# Nanobody substitutions at the surface of an ABM domain protein

A tyrosine stands among helical methionines on the surface of the target, an ABM domain-containing protein from Streptosporangiaceae. Two arginines and an adjoining loop extend this patch into the site covered by the starting nanobody (VHH).

Target sequence: MLAVIRYSVPEAQTDQYTTQAREILDLFASQDGFVRGQVSRSVDEPNLWALVSEWEGAGFYRRALSSARMVMYPLMTLMINEPSGYEQVYAKG

Starting binder sequence: QVQLQESGGGLVQPGGSLRLSCAASGFTFSSYDMSWVRQAPEKGLEWVSTIDSDRGNTYYKDSVKGRFTVSRDNAKNTLYLQMNSLKPEDAAQYYCARIRFDTGPGYKVAIDLRGQGTQVTVSS

Structure prediction before any mutation:
């Protein structure tokens, strides 16, 4: 199961964003069912960022979100309002 | 009708205090985390403070910690922000925001409702 949370980050807030996104990912990594994750920036749109995480199932991601709500509040104002969870239909690698 | 209405803004001198209020209607106020966010001219929207619905725990941006206090009165469907020791950098339009914590479709923590805001001006 893949989670992708996208953010619109003004250049002046890049250091704040990366620090706070790292805290979210560190908390996710401490939760059951976490597989891997990354903080990524769009190669084409410099203000577009993604917090990407992979989970053993949607239930693990949902519980991790519940545990992470406090550390996610600082970035809420930058978050793009869209679905974040994706079921894995096929994988290679 | 789901609505948030901020009030209590105004002009204040540096070091002064203001108390903002946010009246909520049309939804179960006690079930939602509630936040204050602000926007200064030509700046992006900035998170200030959150009070959760679970146990009323409070969270603050570092620059306001110790000066601002968020609180809620669930019986009155009202969110408050007590702002003390105000600085020129605190001048902004302040918004009350309802937080959707959604573990169903969407899987996110996001602002899903915001009022029209109340202006705080700090001048020497």
């Amino acid at each position: 199961m893949l989670a992708v949370i996208r953010y619109s980050v003004p250049e002046a807030q890049t250091d704040q964003y990366t620090t706070q996104a790292r805290e979210i990912l560190d908390l996710f990594a401490s939760q059951d069912g976490f597989v891997r994750g990354q903080v990524s920036r769009s190669v084409d749109e410099p203000n577009l960022w993604a917090l990407v995480s992979e989970w053993e199932g949607a239930g693990f991601y949902r519980r991790a979100l519940s545990s992470a709500r406090m550390v996610m509040y600082p970035l809420m104002t930058l978050m793009i309002n869209e679905p974040s969870g994706y079921e894995q239909v096929y994988a290679k690698g | 009708q789901v609505q948030l209405q901020e009030s209590g803004g105004g002009l204040v001198q540096p070091g002064g205090s203001l108390r903002l209020s946010c009246a909520a209607s049309g939804f179960t106020f006690s079930s939602y985390d509630m936040s204050w966010v602000r926007q200064a001219p030509e700046k992006g929207l900035e998170w200030v403070s959150t009070i959760d619905s679970d146990r009323g725990n409070t969270y603050y941006k570092d620059s306001v910690k110790g000066r601002f206090t968020v609180s809620r009165d669930n019986a009155k469907n009202t969110l408050y922000l007590q702002m003390n020791s105000l600085k020129p950098e605190d001048a902004a339009q302040y918004y009350c925001a309802r937080i959707r914590f959604d573990t169903g479709p969407g899987y996110k923590v996001a602002i899903d409702l915001r009022g029209q805001g109340t202006q705080v001006t700090v001048s020497s």

All structures and binding changes described here were predicted computationally, not observed experimentally. Numbering is sequential along each chain and follows no antibody scheme.

In the starting model, that tyrosine, Y73, lay against binder residues W47, T50, Y59 and V109. Binder D33 hydrogen-bonded to it and formed a salt bridge with target R69. The binder's third complementarity-determining region (CDR3), which includes positions 99 to 111, reached across the target's helices to the loop around S84.

## 1. T50->W

Replacing T50 in CDR2 with tryptophan gave a design inferior to the start by the score. Threonine had rested against target Y73, whereas the variant could not be placed on the target with confidence. The indole may have been too bulky, although no reliable contacts were available to confirm this.

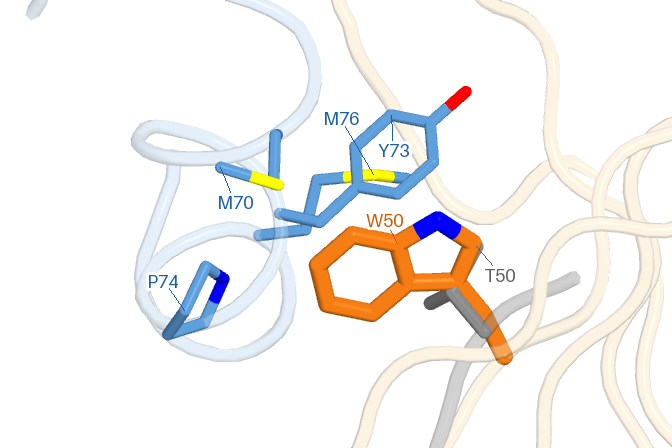
The T50->W substitution, with the old side chain in gray, the new one in orange and target M70, Y73, P74 and M76 in blue. Only one of the repeated predictions is pictured each time, with dashes for its possible hydrogen bonds; the text counts only contacts that most of the models share.

## 2. V109->L

The CDR3 substitution V109->L was about level with the start by the score and was not kept. Valine had touched target R69, Y73 and M76, while leucine retained R69 and Y73 and reached M72 in place of M76. Exchanging one methionine neighbour for another apparently offered little.

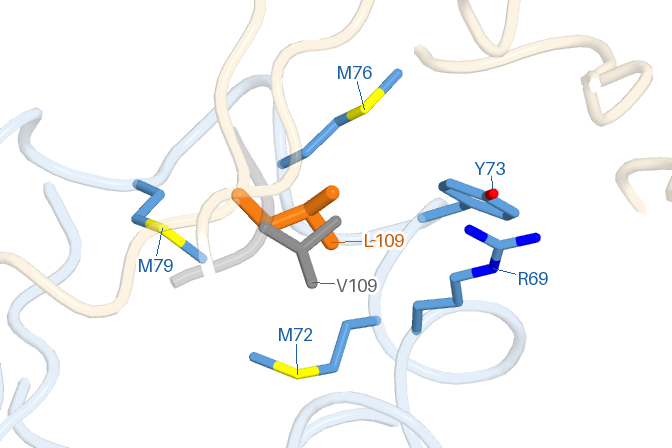
V109->L beside target R69, M72, Y73 and M76.

## 3. G106->N

With G106->N in CDR3, the score was essentially unchanged, and the starting design stood. Asparagine preserved glycine's backbone pairing with target S84 and added further hydrogen bonding to that residue. Any gain may have been offset by the cost of taking polar groups out of water.

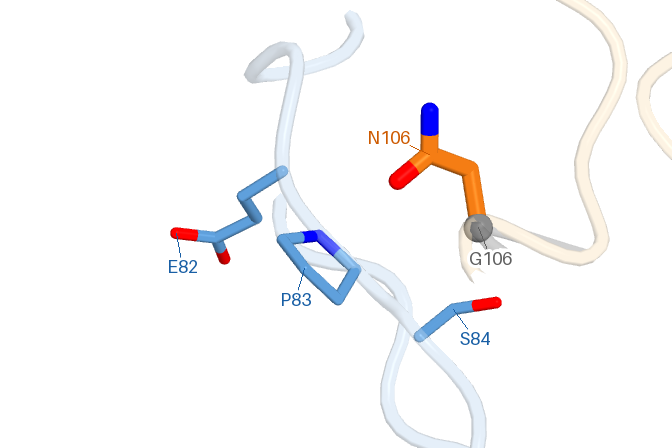
G106->N near target E82, P83 and S84.

## 4. T50->L

Leucine at binder position 50 was inferior to the original threonine by the score. As with tryptophan, the model found no dependable arrangement of the complex. Both replacements were larger and lacked the hydroxyl, suggesting that the space beside target Y73 suited a small, possibly polar, side chain.

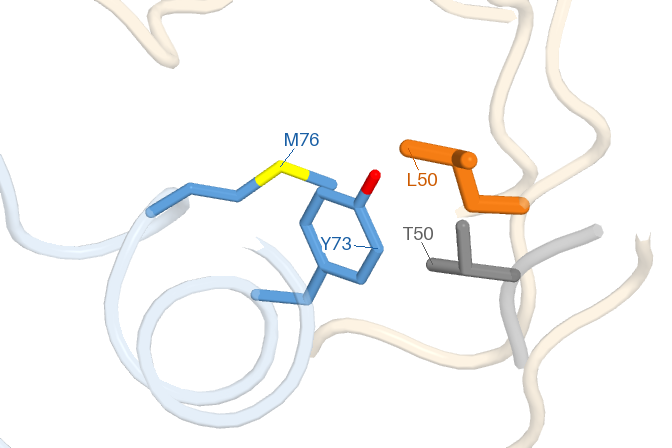
T50->L with target Y73 and M76.

## 5. T103->L/Y107->L/A110->G

The combined CDR3 substitutions T103->L/Y107->L/A110->G were far superior to the start by the score, giving the best design so far. Binder L103 kept the backbone hydrogen bond to target R62 and added packing against L65. Binder L107 gave up tyrosine's contact with target L65 and its hydrogen bond to R62, but stayed against Y61, R62 and G85 and paired its backbone with that of S84. G110, like the alanine before it, only grazed the target.

Elsewhere, binder F101 gained target M72 and M76, binder G104 formed a backbone hydrogen bond to R62, and binder K108 lost its hydrogen bond to N81. CDR3 may have settled more closely onto the nonpolar helical surface, but no single substitution could be credited.

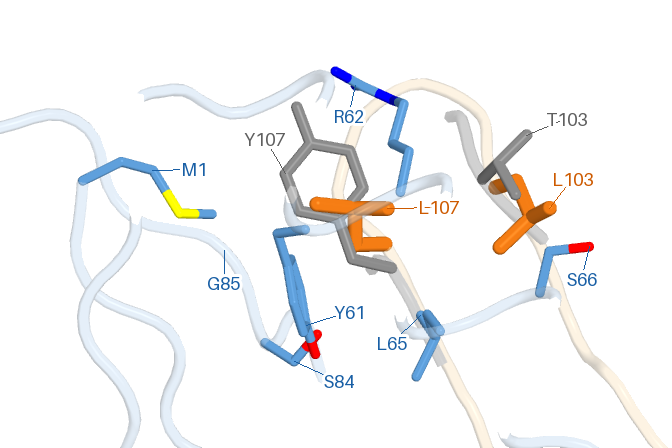
Y107->L and T103->L among target Y61, R62, L65, S84 and G85.

## 6. L107->I

By the score, L107->I was superior to the best design so far, and it was carried forward. Isoleucine maintained the packing against target Y61 and R62 and the hydrogen bonding to S84, but left G85, while binder F101 lost target M72. These losses did not explain the improvement. Isoleucine branches closer to the backbone and may have favored a useful loop shape.

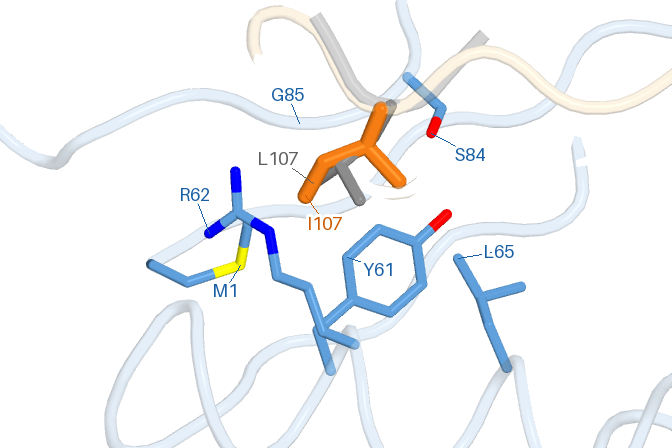
L107->I beside target Y61, R62, S84 and G85.

## 7. F101->E/G106->M/G110->W

The variant F101->E/G106->M/G110->W proved far inferior by the score to the best design so far. Binder E101 formed a salt bridge with target R69 in place of phenylalanine's packing against L65, R69 and M76. Binder M106 touched target P83 but lacked glycine's backbone bonds to S84 and G85, and binder W110 came to rest on N81. The new charge pair probably could not repay the lost nonpolar burial and backbone pairing, though the three effects were not separated.

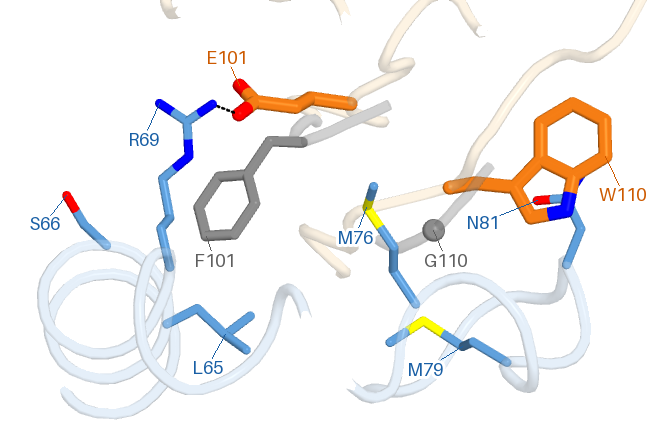
F101->E and G110->W with target L65, R69, M76 and N81.

## 8. F101->L

Leucine in place of F101 was superior by the score and produced a new best design so far. The aromatic ring had contacted target L65, R69 and M76. Leucine left L65 and lay among R69, M72, Y73, M76 and M79, suggesting that a smaller, branched side chain fitted better between the flexible methionines.

Binder I99 also gained target Y73, binder D102 formed a salt bridge with target R62, and binder L103 exchanged target L65 for A58. Binder D33 lost its packing on Y73, and G104 its bond to R62. The benefit may therefore have come partly from a wider rearrangement of CDR3.

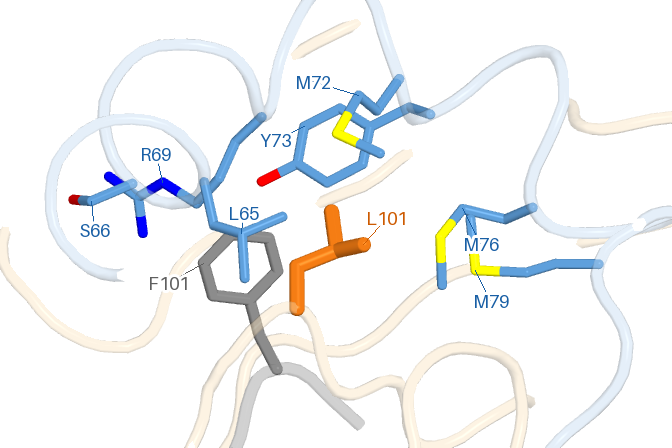
F101->L amid target L65, R69, M72, Y73, M76 and M79.

## 9. I107->L

The reversion I107->L was far inferior by the score to the best design so far. With L101 present, isoleucine merely brushed target P83, whereas leucine packed against Y61, R62 and G85 and hydrogen-bonded to S84. However, binder D102 lost its salt bridge to R62, and binder L103 left A58 and Y61. The richer local contacts apparently came at the expense of more valuable ones nearby.

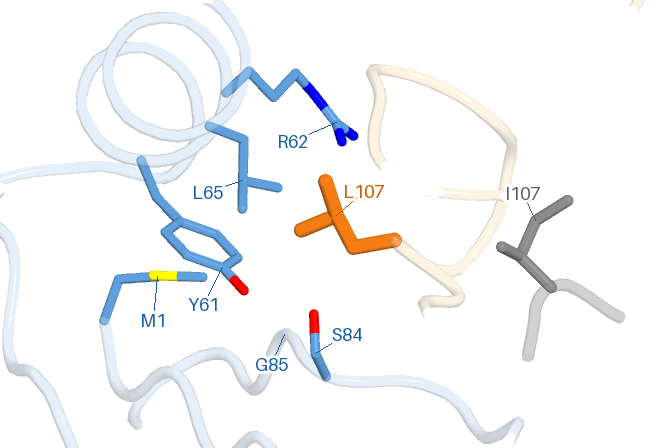
I107->L near target Y61, R62, S84 and G85, with the old binder superimposed on the new pose.

## 10. I99->L

At the base of CDR3, I99->L gave a design far inferior by the score, and isoleucine was retained. Both isomers contacted target Y73 and M76. With leucine, binder framework residues S35 and W47 gained M76, but binder L101 lost Y73 and M76, and the D102 salt bridge disappeared. Moving the branch point probably disturbed how neighbouring side chains shared this surface.

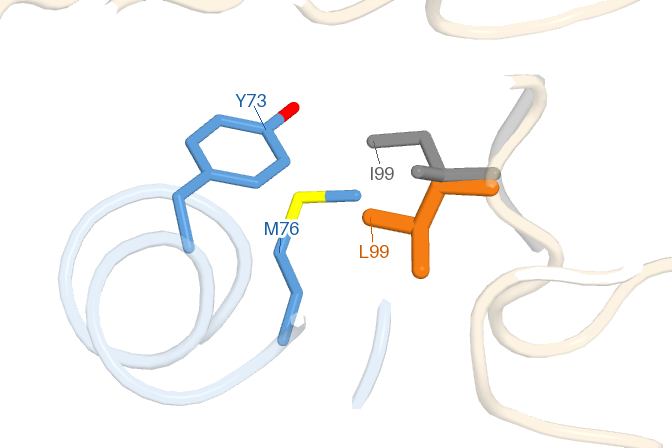
I99->L against target Y73 and M76.

## 11. R100->K/G104->D/V109->G

Relative to the best design so far, R100->K/G104->D/V109->G was far inferior by the score. Binder positions 100 and 104 had little or no target contact before or after. Glycine at 109 kept a backbone hydrogen bond to target N81, but lost valine's packing on M79 and S84 and its backbone pairing with E82. Binder L101 and L103 also lost contacts. Removing valine plausibly loosened the hold on the target loop, although the other substitutions could have mattered as much.

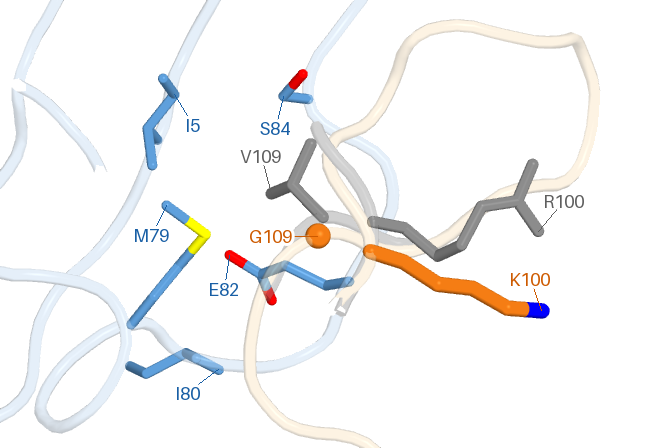
V109->G and R100->K with target I5, M79, E82 and S84.

## 12. G104->D/I107->L/K108->P

The combination G104->D/I107->L/K108->P was inferior by the score and did not replace the best design so far. Binder K108 had lain along target N81, E82 and P83, whereas proline met I5, L65, M79 and S84 as the nanobody changed position. Binder L107 rested on P83, and D104 made no lasting contact. Binder L101 lost target R69, M72 and Y73. Proline's restricted backbone may have redirected CDR3, but it was not tested alone.

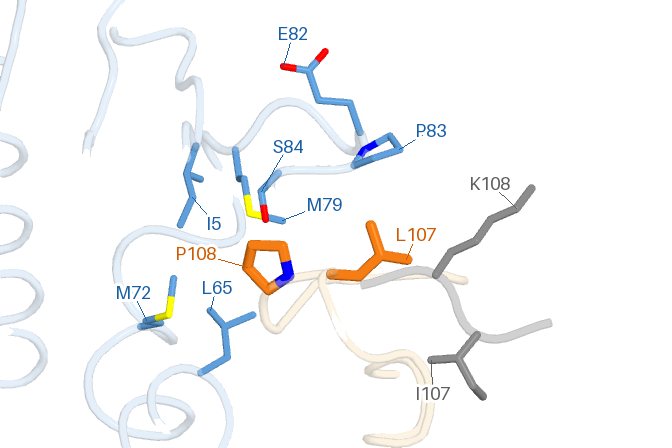
K108->P and I107->L near target I5, L65, M79, P83 and S84, with the old binder overlaid on the new pose.

## 13. K108->Y

Tyrosine at binder position 108 was far inferior by the score to the lysine of the best design so far. It retained target E82 and P83 but lost N81. Although binder I107 gained backbone pairing with target S84, L101 lost target M79, L103 lost target A58 and the D102 salt bridge broke. A rigid ring may have followed the target loop less readily than lysine's flexible chain.

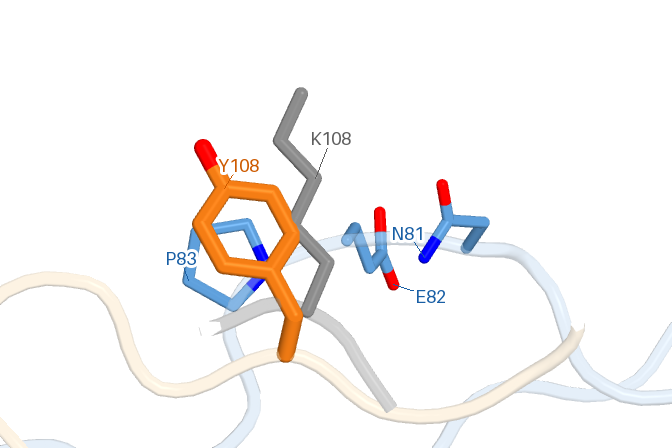
K108->Y alongside target N81, E82 and P83.

## 14. R100->K

On its own, R100->K was far inferior by the score to the best design so far. Arginine had only skimmed target M76, and lysine made no persistent contact, so direct interactions did not account for the result. Binder I107 gained contacts, but I99 lost target Y73 and L101 lost target M72 and Y73. Since the charge was conserved, arginine's shape or hydrogen bonding may have supported the CDR3 conformation.

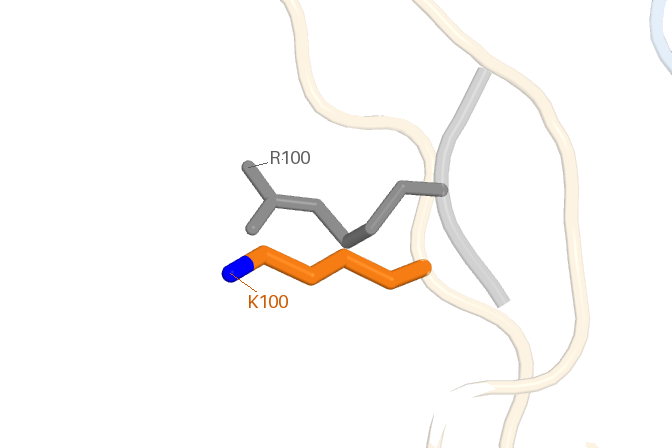
R100->K, with no target residue near enough to be shown.

## 15. L101->F/V109->L/G110->R

By the score, L101->F/V109->L/G110->R was far inferior to the best design so far. The restored binder F101 touched target R69 and Y73 but none of the methionines that leucine had reached. Binder L109 kept target M79 while losing S84 and the hydrogen bonds to N81 and E82, and binder R110 leaned on N81. The D102 salt bridge was lost as well. Together, the three larger side chains probably prevented CDR3 from seating as before.

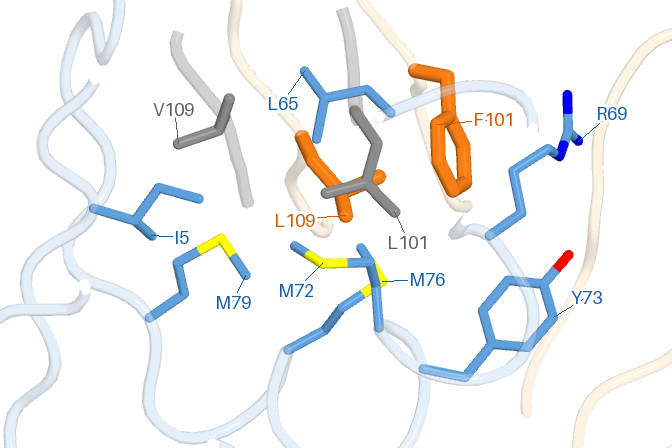
L101->F and V109->L among target R69, M72, Y73, M76 and M79.

## 16. G104->D

Introduced alone, G104->D was far inferior by the score, and glycine was kept. Neither residue held a steady contact with the target, yet binder D102 lost its salt bridge to target R62, and binder L103 lost target A58 and Y61. Glycine may have allowed a turn unfavorable to aspartate, or the added negative charge may have disturbed D102.

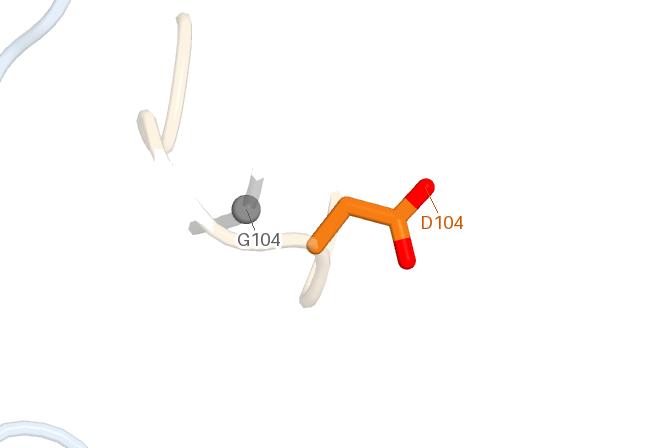
G104->D, with no target residue within drawing range.

## 17. P105->V

The neighbouring substitution P105->V was far inferior by the score to the best design so far. Neither proline nor valine engaged the target consistently. Binder S35 and W47 gained target M76 as L101 lost it, while D102 and L103 lost their respective interactions with target R62 and A58. Proline's ring probably helped to hold the turn that positioned these residues.

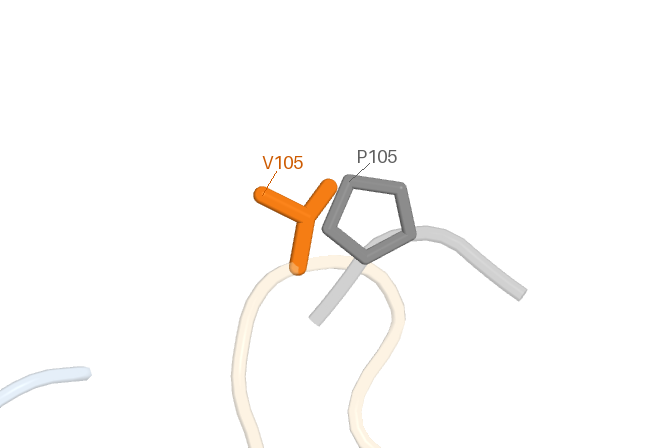
P105->V, with no target residue close enough to appear.

## 18. K108->S

Shortening the side chain by K108->S left the variant far inferior by the score to the best design so far. Serine scarcely reached target E82 and P83 and no longer met N81, while binder L101 lost target M72, Y73 and M76. Together with the tyrosine and proline variants, this suggested a need for a long, flexible side chain. Lysine's charge may also have suited target E82, although no salt bridge was modelled.

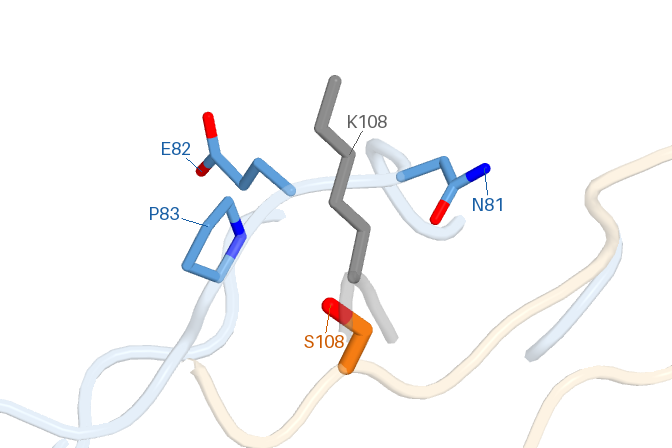
K108->S beside target N81, E82 and P83.

## The resulting design and the preferences of the site

The best design overall came from trial 8 and carried F101->L/T103->L/Y107->I/A110->G. It was far superior to the start by the score, and its interface was predicted with confidence.

Final binder sequence: QVQLQESGGGLVQPGGSLRLSCAASGFTFSSYDMSWVRQAPEKGLEWVSTIDSDRGNTYYKDSVKGRFTVSRDNAKNTLYLQMNSLKPEDAAQYYCARIRLDLGPGIKVGIDLRGQGTQVTVSS

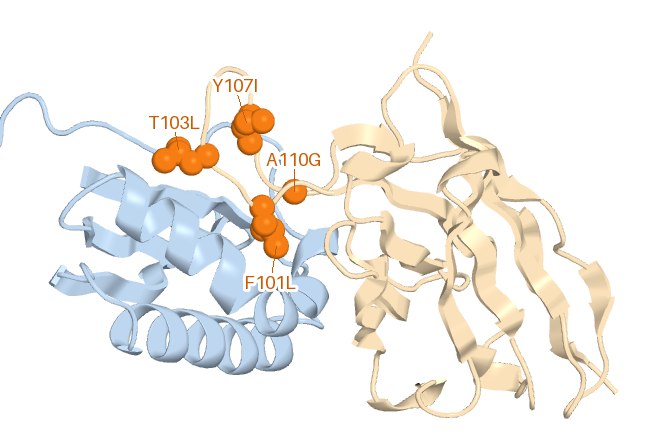
The final complex, with the target in pale blue, the binder in pale orange and side chains that differ from the start as orange spheres.

The predictions favored aliphatic side chains of particular shapes on the target's helices: binder L101 among Y73 and the methionines, I99 against Y73 and M76, and L103 against A58 and Y61. Acidic residues bordered this core, with binder D33 and D52 paired to target R69 and D102 to target R62. On the target loop, the preferred residues were a long lysine at binder position 108 and a compact valine at 109. Binder V37, L45 and I111 covered target T77, and binder W47 and Y59 flanked target Y73, but neither these nor the three aspartates were varied.

The predictions also favored keeping binder R100, G104, P105 and I107, which had little target contact and probably shaped CDR3. They disfavored bulky hydrophobic residues at position 50, an aromatic ring at 101 and, in the one combination tested, a charge there. Even conservative exchanges at 99, 100 and 107 were costly. New local contacts did not improve predicted binding when they came with the loss of L101's packing or of the salt bridge between binder D102 and target R62.